Interviewer: The target is the type VI secretion system secreted protein Hcp from Lonsdalea.

Its sequence is: MSNMIYLKLTGKKQGLISSGCSNMNSTGKRFHLSHDNEICVYKLINTLSRDDYDPFRHVDIIKPIDKSTPLLANALNEKERLTCEFFFFRTVEYGRKELYFKFILQNAFLTDIRFIYPNSLLNIDCNPHESISFAYSSAIFEHVKGQTRSLLTGNESVQQSDYI

The starting minibinder is: HHRRRRRRRRLRRLRRRARRLREDIEANKENIEDTSEKIEALEKEAGGGDEDIQEKIEWNQHYLEMLQEMLVKLQRELARTLAAIAALAAQ

Modelled complex:
């Protein structure tokens, strides 16, 4: 059983963008969160680095094409501010799913959307999907079971740079 | 002339930082309100000792604590930024 990541995505203008996006019903609700209104995330890359000149950090995800896709296009075009809640599940004893890690982007915006339609001439068995890039400054990271956390407030250096 | 131009650039940077911090604070406060309302709704449902609902309440209470800590941290950073603006503007 592979790890599973879900995204609850809320926009300041459009409201709950992830509404109705998951085909998964029920079993996560008994143990943790309902996935009906969450986006299934196939791949996630969050990059934390020190950069005195870039106030933002970045998250890239891979997700299926779903009901959120047109709403994400709107959000990119309007630079809509977003709250992103990423929930990380793992399989534990007796096949139960357990939330073990969460991170939350409190004031994010989209920077890039890439629609990927695999080449059908090569007979590749890969479904259409999309890459979404977010920028954020503040975030909350938590390992739920390990009870460790980080509260990030921005990437900017307090020191003034003399370089242009 | 060099000193005035450097001071203006630093003031603009600090003011941009203050605006970003105010936006982050507002978003954090909205998340606190939303989470508080979610806890209240879950508590109204929890009359029968449902373990799934109780776990959701506990998680949201923990999340609320983290949001409150983040708010304090953001407000401290804003206060430092505003103090730096005031000090620089007085020169």
């Amino acid at each position: 059983m592979s790890n599973m990541i879900y995204l609850k995505l809320t926009g300041k203008k459009q409201g709950l963008i992830s509404s109705g996006c998951s085909n998964m019903n029920s079993t996560g609700k008994r143990f943790h969160l309902s996935h009906d209104n969450e986006i299934c995330v196939y791949k996630l890359i969050n990059t934390l680095s020190r950069d005195d000149y870039d106030p933002f950090r970045h998250v890239d995800i891979i997700k299926p094409i779903d009901k959120s896709t047109p709403l994400l296009a709107n959000a990119l075009n309007e630079k809509e501010r977003l709250t992103c809640e990423f929930f990380f599940f793992r399989t534990v004893e007796y096949g139960r799913k357990e939330l073990y890690f969460k991170f939350i982007l409190q004031n994010a915006f989209l920077t890039d959307i890439r629609f990927i339609y695999p080449n059908s001439l090569l007979n590749i068995d890969c479904n259409p999907h999309e890459s979404i890039s977010f920028a954020y400054s503040s975030a909350i990271f938590e390992h739920v079971k390990g009870q460790t956390r980080s509260l990030l407030t921005g990437n900017e250096s307090v020191q003034q740079s003399d370089y242009i | 002339h060099h000193r005035r131009r450097r001071r203006r650039r630093r003031l603009r940077r600090l003011r941009r930082r203050a605006r970003r911090l105010r936006e982050d604070i507002e978003a954090n406060k909205e998340n606190i309100e939303d989470t508080s309302e979610k806890i209240e709704a879950l508590e109204k449902e929890a009359g029968g000792g449902d373990e799934d609902i109780q776990e959701k309440i506990e998680w949201n209470q923990h999340y609320l604590e983290m949001l409150q800590e983040m708010l304090v941290k953001l407000q401290r950073e804003l206060a430092r930024t505003l103090a730096a603006i005031a000090a620089l503007a007085a020169q």

Designer: All the structures and binding effects discussed here are computed predictions, not measurements.

Interviewer: What does R13M+E23R+D24I do to the binder in the first round?

Designer: It is predicted to bind much more weakly, so the starting design stays. On binder helix 1, E23 originally forms a salt bridge with target R81, and D24 hydrogen-bonds to target N107 and S137, while R13 has no stable partner. The edited binder cannot be placed reliably. Reversing one charge and removing a hydrogen-bonding group are plausible causes.

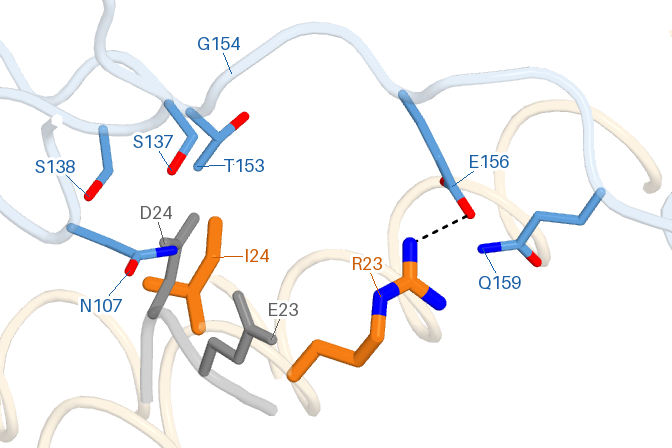
Binder edits D24I+E23R near target N107 and S137, with old side chains gray, new ones orange and target residues blue. These views use one predicted model apiece and draw its polar contacts as dashes; the text follows the consensus of the predictions, so the two can differ.

Interviewer: What about R13W+E23S+A84E?

Designer: This is expected to help, and becomes the best design so far. W13 packs against and hydrogen-bonds to target Q159. S23 gives up the salt bridge for hydrogen bonds to target N107. Position 84, on helix 2, makes no lasting contact either way. The broad ring and the small polar side chain may both contribute.

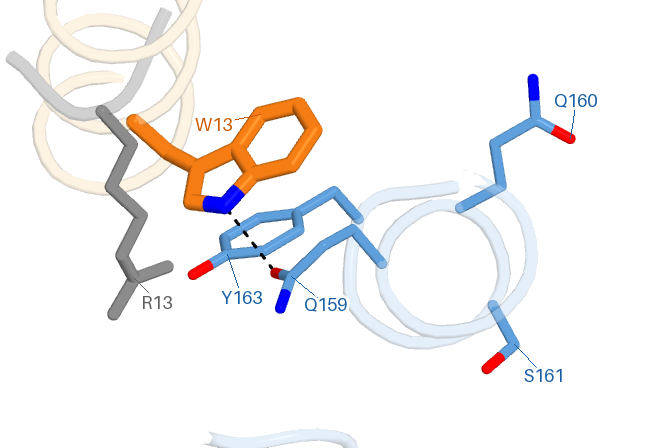
Binder edit R13W near target Q159 and Y163.

Interviewer: And adding R20L+A27T+N28S?

Designer: That is predicted to be damaging, and is dropped. L20 lies against target P55 and F56 but cannot make arginine's hydrogen bond to the target T153 backbone. The shorter S28 loses a hydrogen bond to target Q106. T27 gains one to target N107, apparently too little compensation.

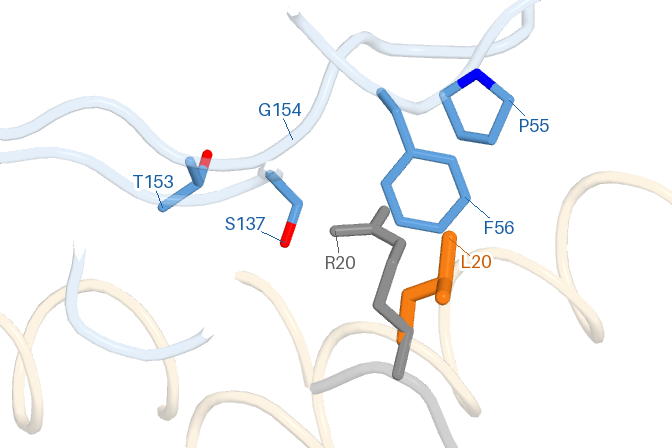
Binder edit R20L near target P55, F56 and T153.

Interviewer: How does E55D fare?

Designer: Predicted binding is about the same, so E55 stays. Neither acid holds a steady target contact from this helix 2 position.

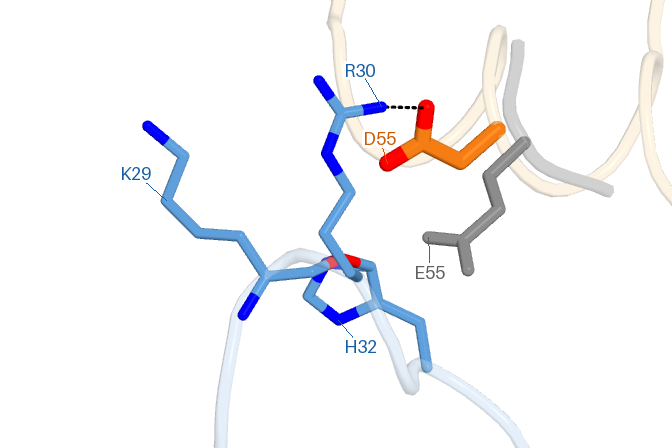
Binder edit E55D near target K29, R30 and H32.

Interviewer: What happens with R6E+S23H+H62Y?

Designer: The set is expected to hurt badly, and is discarded. H23 loses serine's hydrogen bonds to target N107, and binder E26 loses its salt bridge to target K12. On helix 2, Y62 still rests against target E142 but lacks histidine's hydrogen bond. Position 6 loses only glancing contacts. The larger side chains may fit these polar sites poorly.

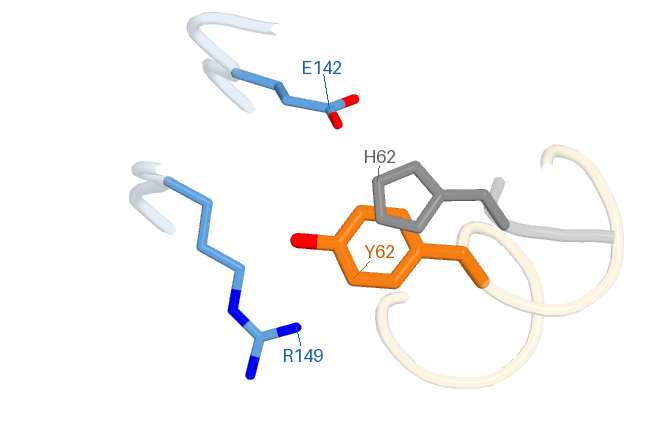
Binder edit H62Y near target E142 and R149.

Interviewer: What does L67Y do alone?

Designer: The binder is predicted to bind more tightly, and Y67 is carried forward. Leucine on helix 2 only grazes target Q106 and I140, whereas tyrosine packs against both. Its longer ring probably fills space that leucine leaves open, although contacts also shift elsewhere.

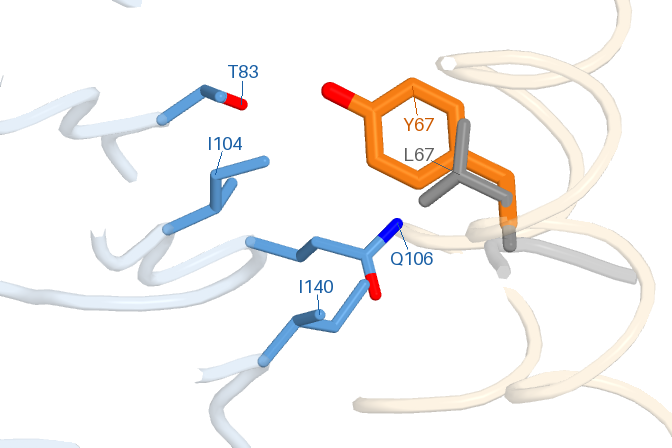
Binder edit L67Y near target I104, Q106 and I140.

Interviewer: How about W13H+E69M+E77V?

Designer: It is predicted to be tolerated, with no gain, and is not kept. H13 loses tryptophan's packing, now against target E156 and V158. On helix 2, M69 keeps contact with target L151 but loses a salt bridge to target R149. V77 still touches target T153 and removes a negative charge near target E156. That relief may offset the losses.

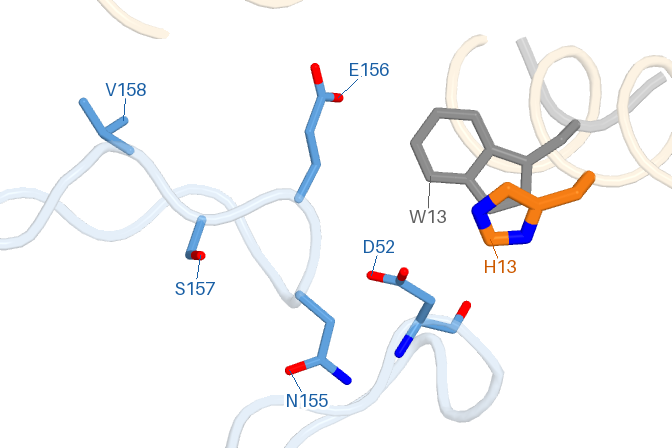
Binder edit W13H near target E156 and V158.

Interviewer: What does E55D do with Y67 in place?

Designer: Expected binding hardly moves, and E55 remains. Here the glutamate forms a salt bridge with target R30, hydrogen-bonds to target H32 and packs against target F31. Aspartate keeps only the last of these, so the others seem to count for little.

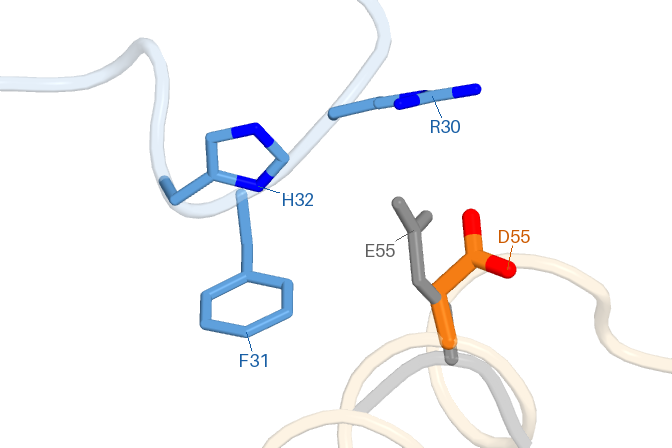
Binder edit E55D near target R30, F31 and H32.

Interviewer: And W13H+D24N+Y63M?

Designer: The prediction is level with the best design so far, which stays. H13 touches target E156 and hydrogen-bonds to the target S157 backbone. N24 preserves the hydrogen bonds to target N107 and S137, suggesting they need no charge. On helix 2, M63 loses a hydrogen bond to target E85 but still packs against it and target I104.

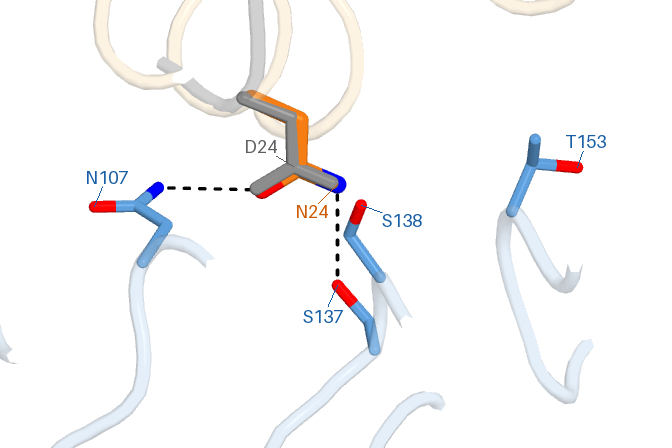
Binder edit D24N near target N107, S137 and S138.

Interviewer: What comes of W59H+Y63M+M66L?

Designer: These helix 2 edits are predicted to be advantageous, and all are carried forward. H59 keeps only target F87 from tryptophan's wider footprint. M63 adds target F87 to its packing against E85 and I104, while L66 adds target E142 to I140 and R149. The side chains may settle better together on the target's strands, but none can be credited alone.

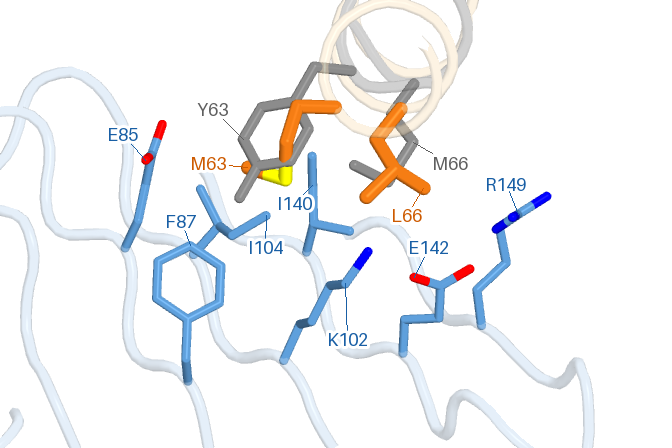
Binder edits M66L+Y63M near target F87, I104, I140 and E142.

Interviewer: What about E55D on this design?

Designer: It is predicted to be neutral, and is not adopted. E55 has no stable partner here, while D55 touches and hydrogen-bonds to target H32. The new contact brings no evident benefit.

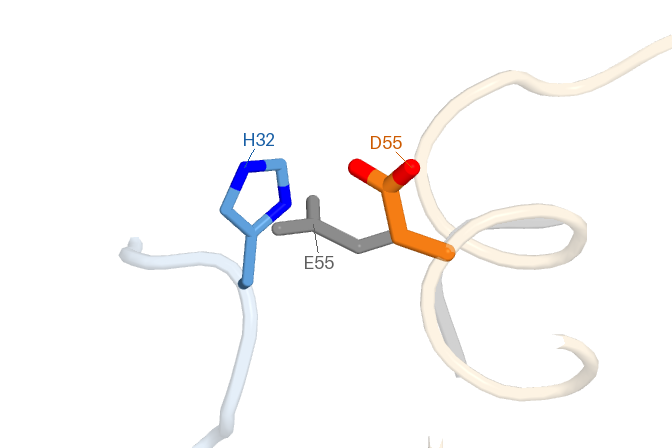
Binder edit E55D near target H32.

Interviewer: How does the round with R10Y+R20K+N28Y go?

Designer: Much weaker binding is predicted, so the edits are dropped. R20 hydrogen-bonds to target S137 and the T153 backbone, and pairs with target E156. K20 shifts to target P55 and F56 instead. Y10 trades a hydrogen bond to target Q159 for packing against target Y163. Y28 loses its hydrogen bond to target Q106, and nearby binder N31 loses those to target T83 and Q106. The loss of this polar network is the likely cause.

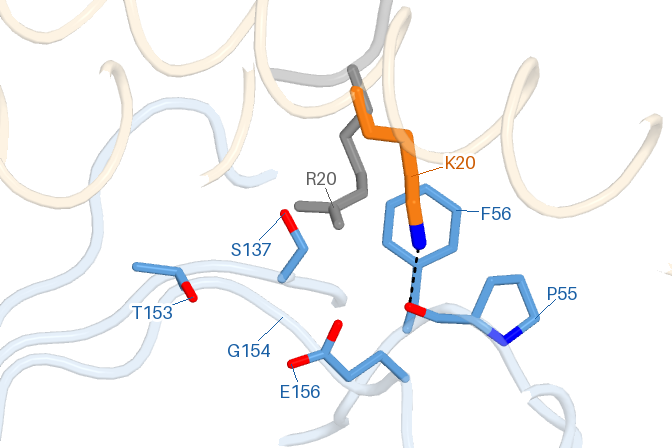
Binder edit R20K near target P55, F56, S137 and E156.

Interviewer: What is the effect of R6T+R17A+E77Q?

Designer: It is expected to hurt, and the best design so far stands. A17 on helix 1 loses arginine's salt bridge to target E156, and binder R20 loses its own too. Q77 gains hydrogen bonds to target T153 and the G154 backbone, while position 6 stays peripheral. The lost charge pairs may outweigh those gains.

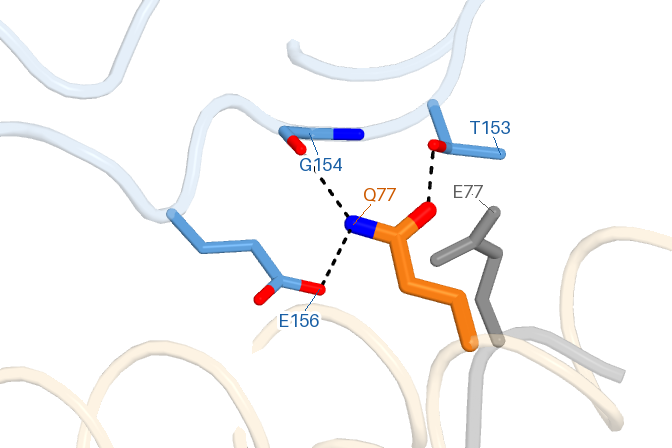
Binder edit E77Q near target T153, G154 and E156.

Interviewer: And W13Y?

Designer: The swap is predicted to be tolerated without improving anything, so W13 stays. Tryptophan covers target E156, V158 and Q159. Tyrosine instead lies against target S157 and hydrogen-bonds to its backbone, apparently a fair exchange.

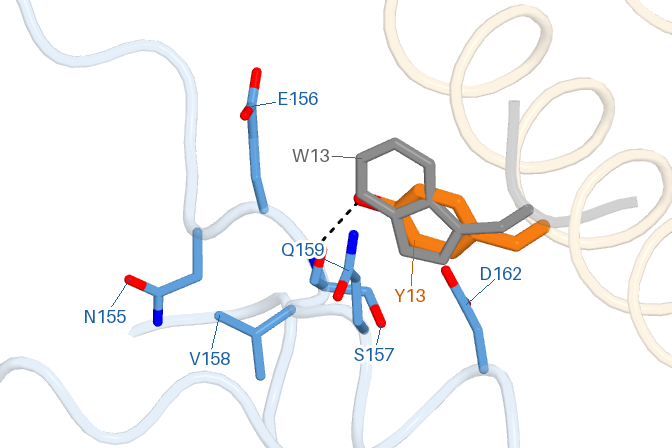
Binder edit W13Y near target E156, S157, V158 and Q159.

Interviewer: What does R6I change?

Designer: Essentially nothing in predicted binding, and R6 is retained. Arginine only brushes target Y163 and I164, and isoleucine only brushes target D162, as suits a position at the interface's edge.

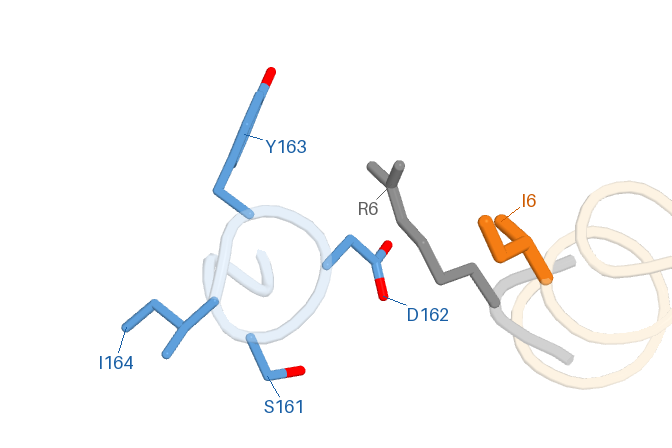
Binder edit R6I near target D162, Y163 and I164.

Interviewer: How does R17Q+Y67M+E77R turn out?

Designer: This variant is predicted to bind more weakly, and is set aside. Y67 hydrogen-bonds to target E85 and packs against target I104, Q106 and I140, whereas M67 scarcely reaches Q106. Binder positions 17 and 20 both lose their salt bridges to target E156. R77 forms its own, plus hydrogen bonds to the target backbone from T153 to N155, but these seem not to repay the losses.

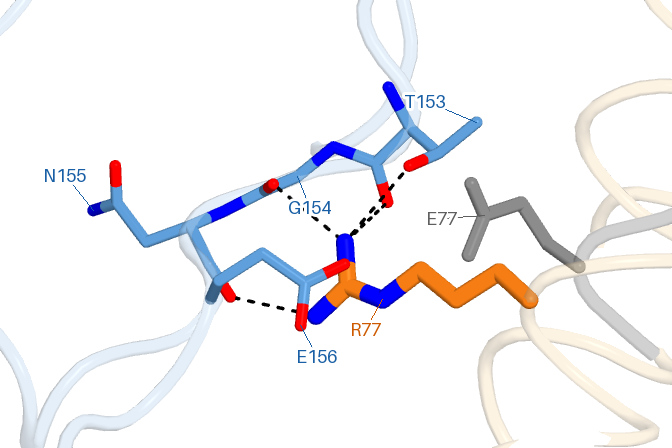
Binder edit E77R near target T153, G154, N155 and E156.

Interviewer: Which design is best overall?

Designer: The one carrying R13W+E23S+W59H+Y63M+M66L+L67Y+A84E, which is predicted to bind far more tightly than the start, with a confidently modelled interface.

Its sequence is: HHRRRRRRRRLRWLRRRARRLRSDIEANKENIEDTSEKIEALEKEAGGGDEDIQEKIEHNQHMLELYQEMLVKLQRELARTLAEIAALAAQ

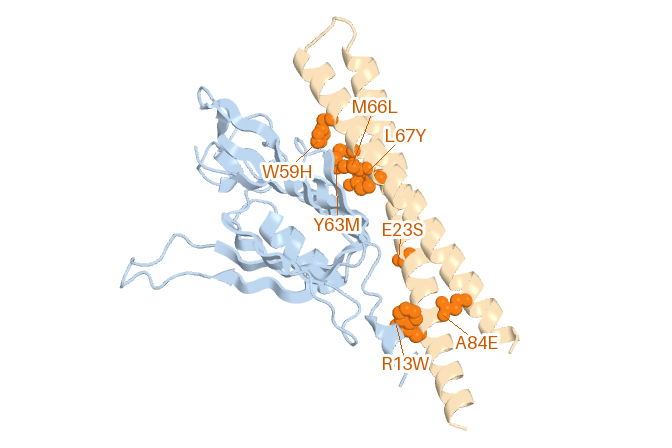
The whole final complex, with the target pale blue, the binder pale orange and side chains that differ from the start as orange spheres.

Interviewer: So what does this target want from a binder?

Designer: The predictions favor a helix 2 that packs closely over the target's strands, around target F87, I104, I140 and L151. Tyrosine at binder position 67 has the clearest support, since it is predicted to help on its own. H59, M63 and L66 are favored as a group, alongside H62, which hydrogen-bonds to target E142, and the unedited hydrophobic M70.

On helix 1, they favor mostly polar contacts: arginines at 17 and 20 facing target E156, a small serine at 23 and aspartate or asparagine at 24 facing target N107, and asparagine at 28 facing target Q106. An aromatic ring suits position 13, while positions 6 and 55 appear to matter little.

They argue against replacing those arginines, putting bulky residues at 23 or 28, making 24 hydrophobic, or giving up the ring at 67. Most of these warnings come from combined edits, so the share belonging to each position remains uncertain.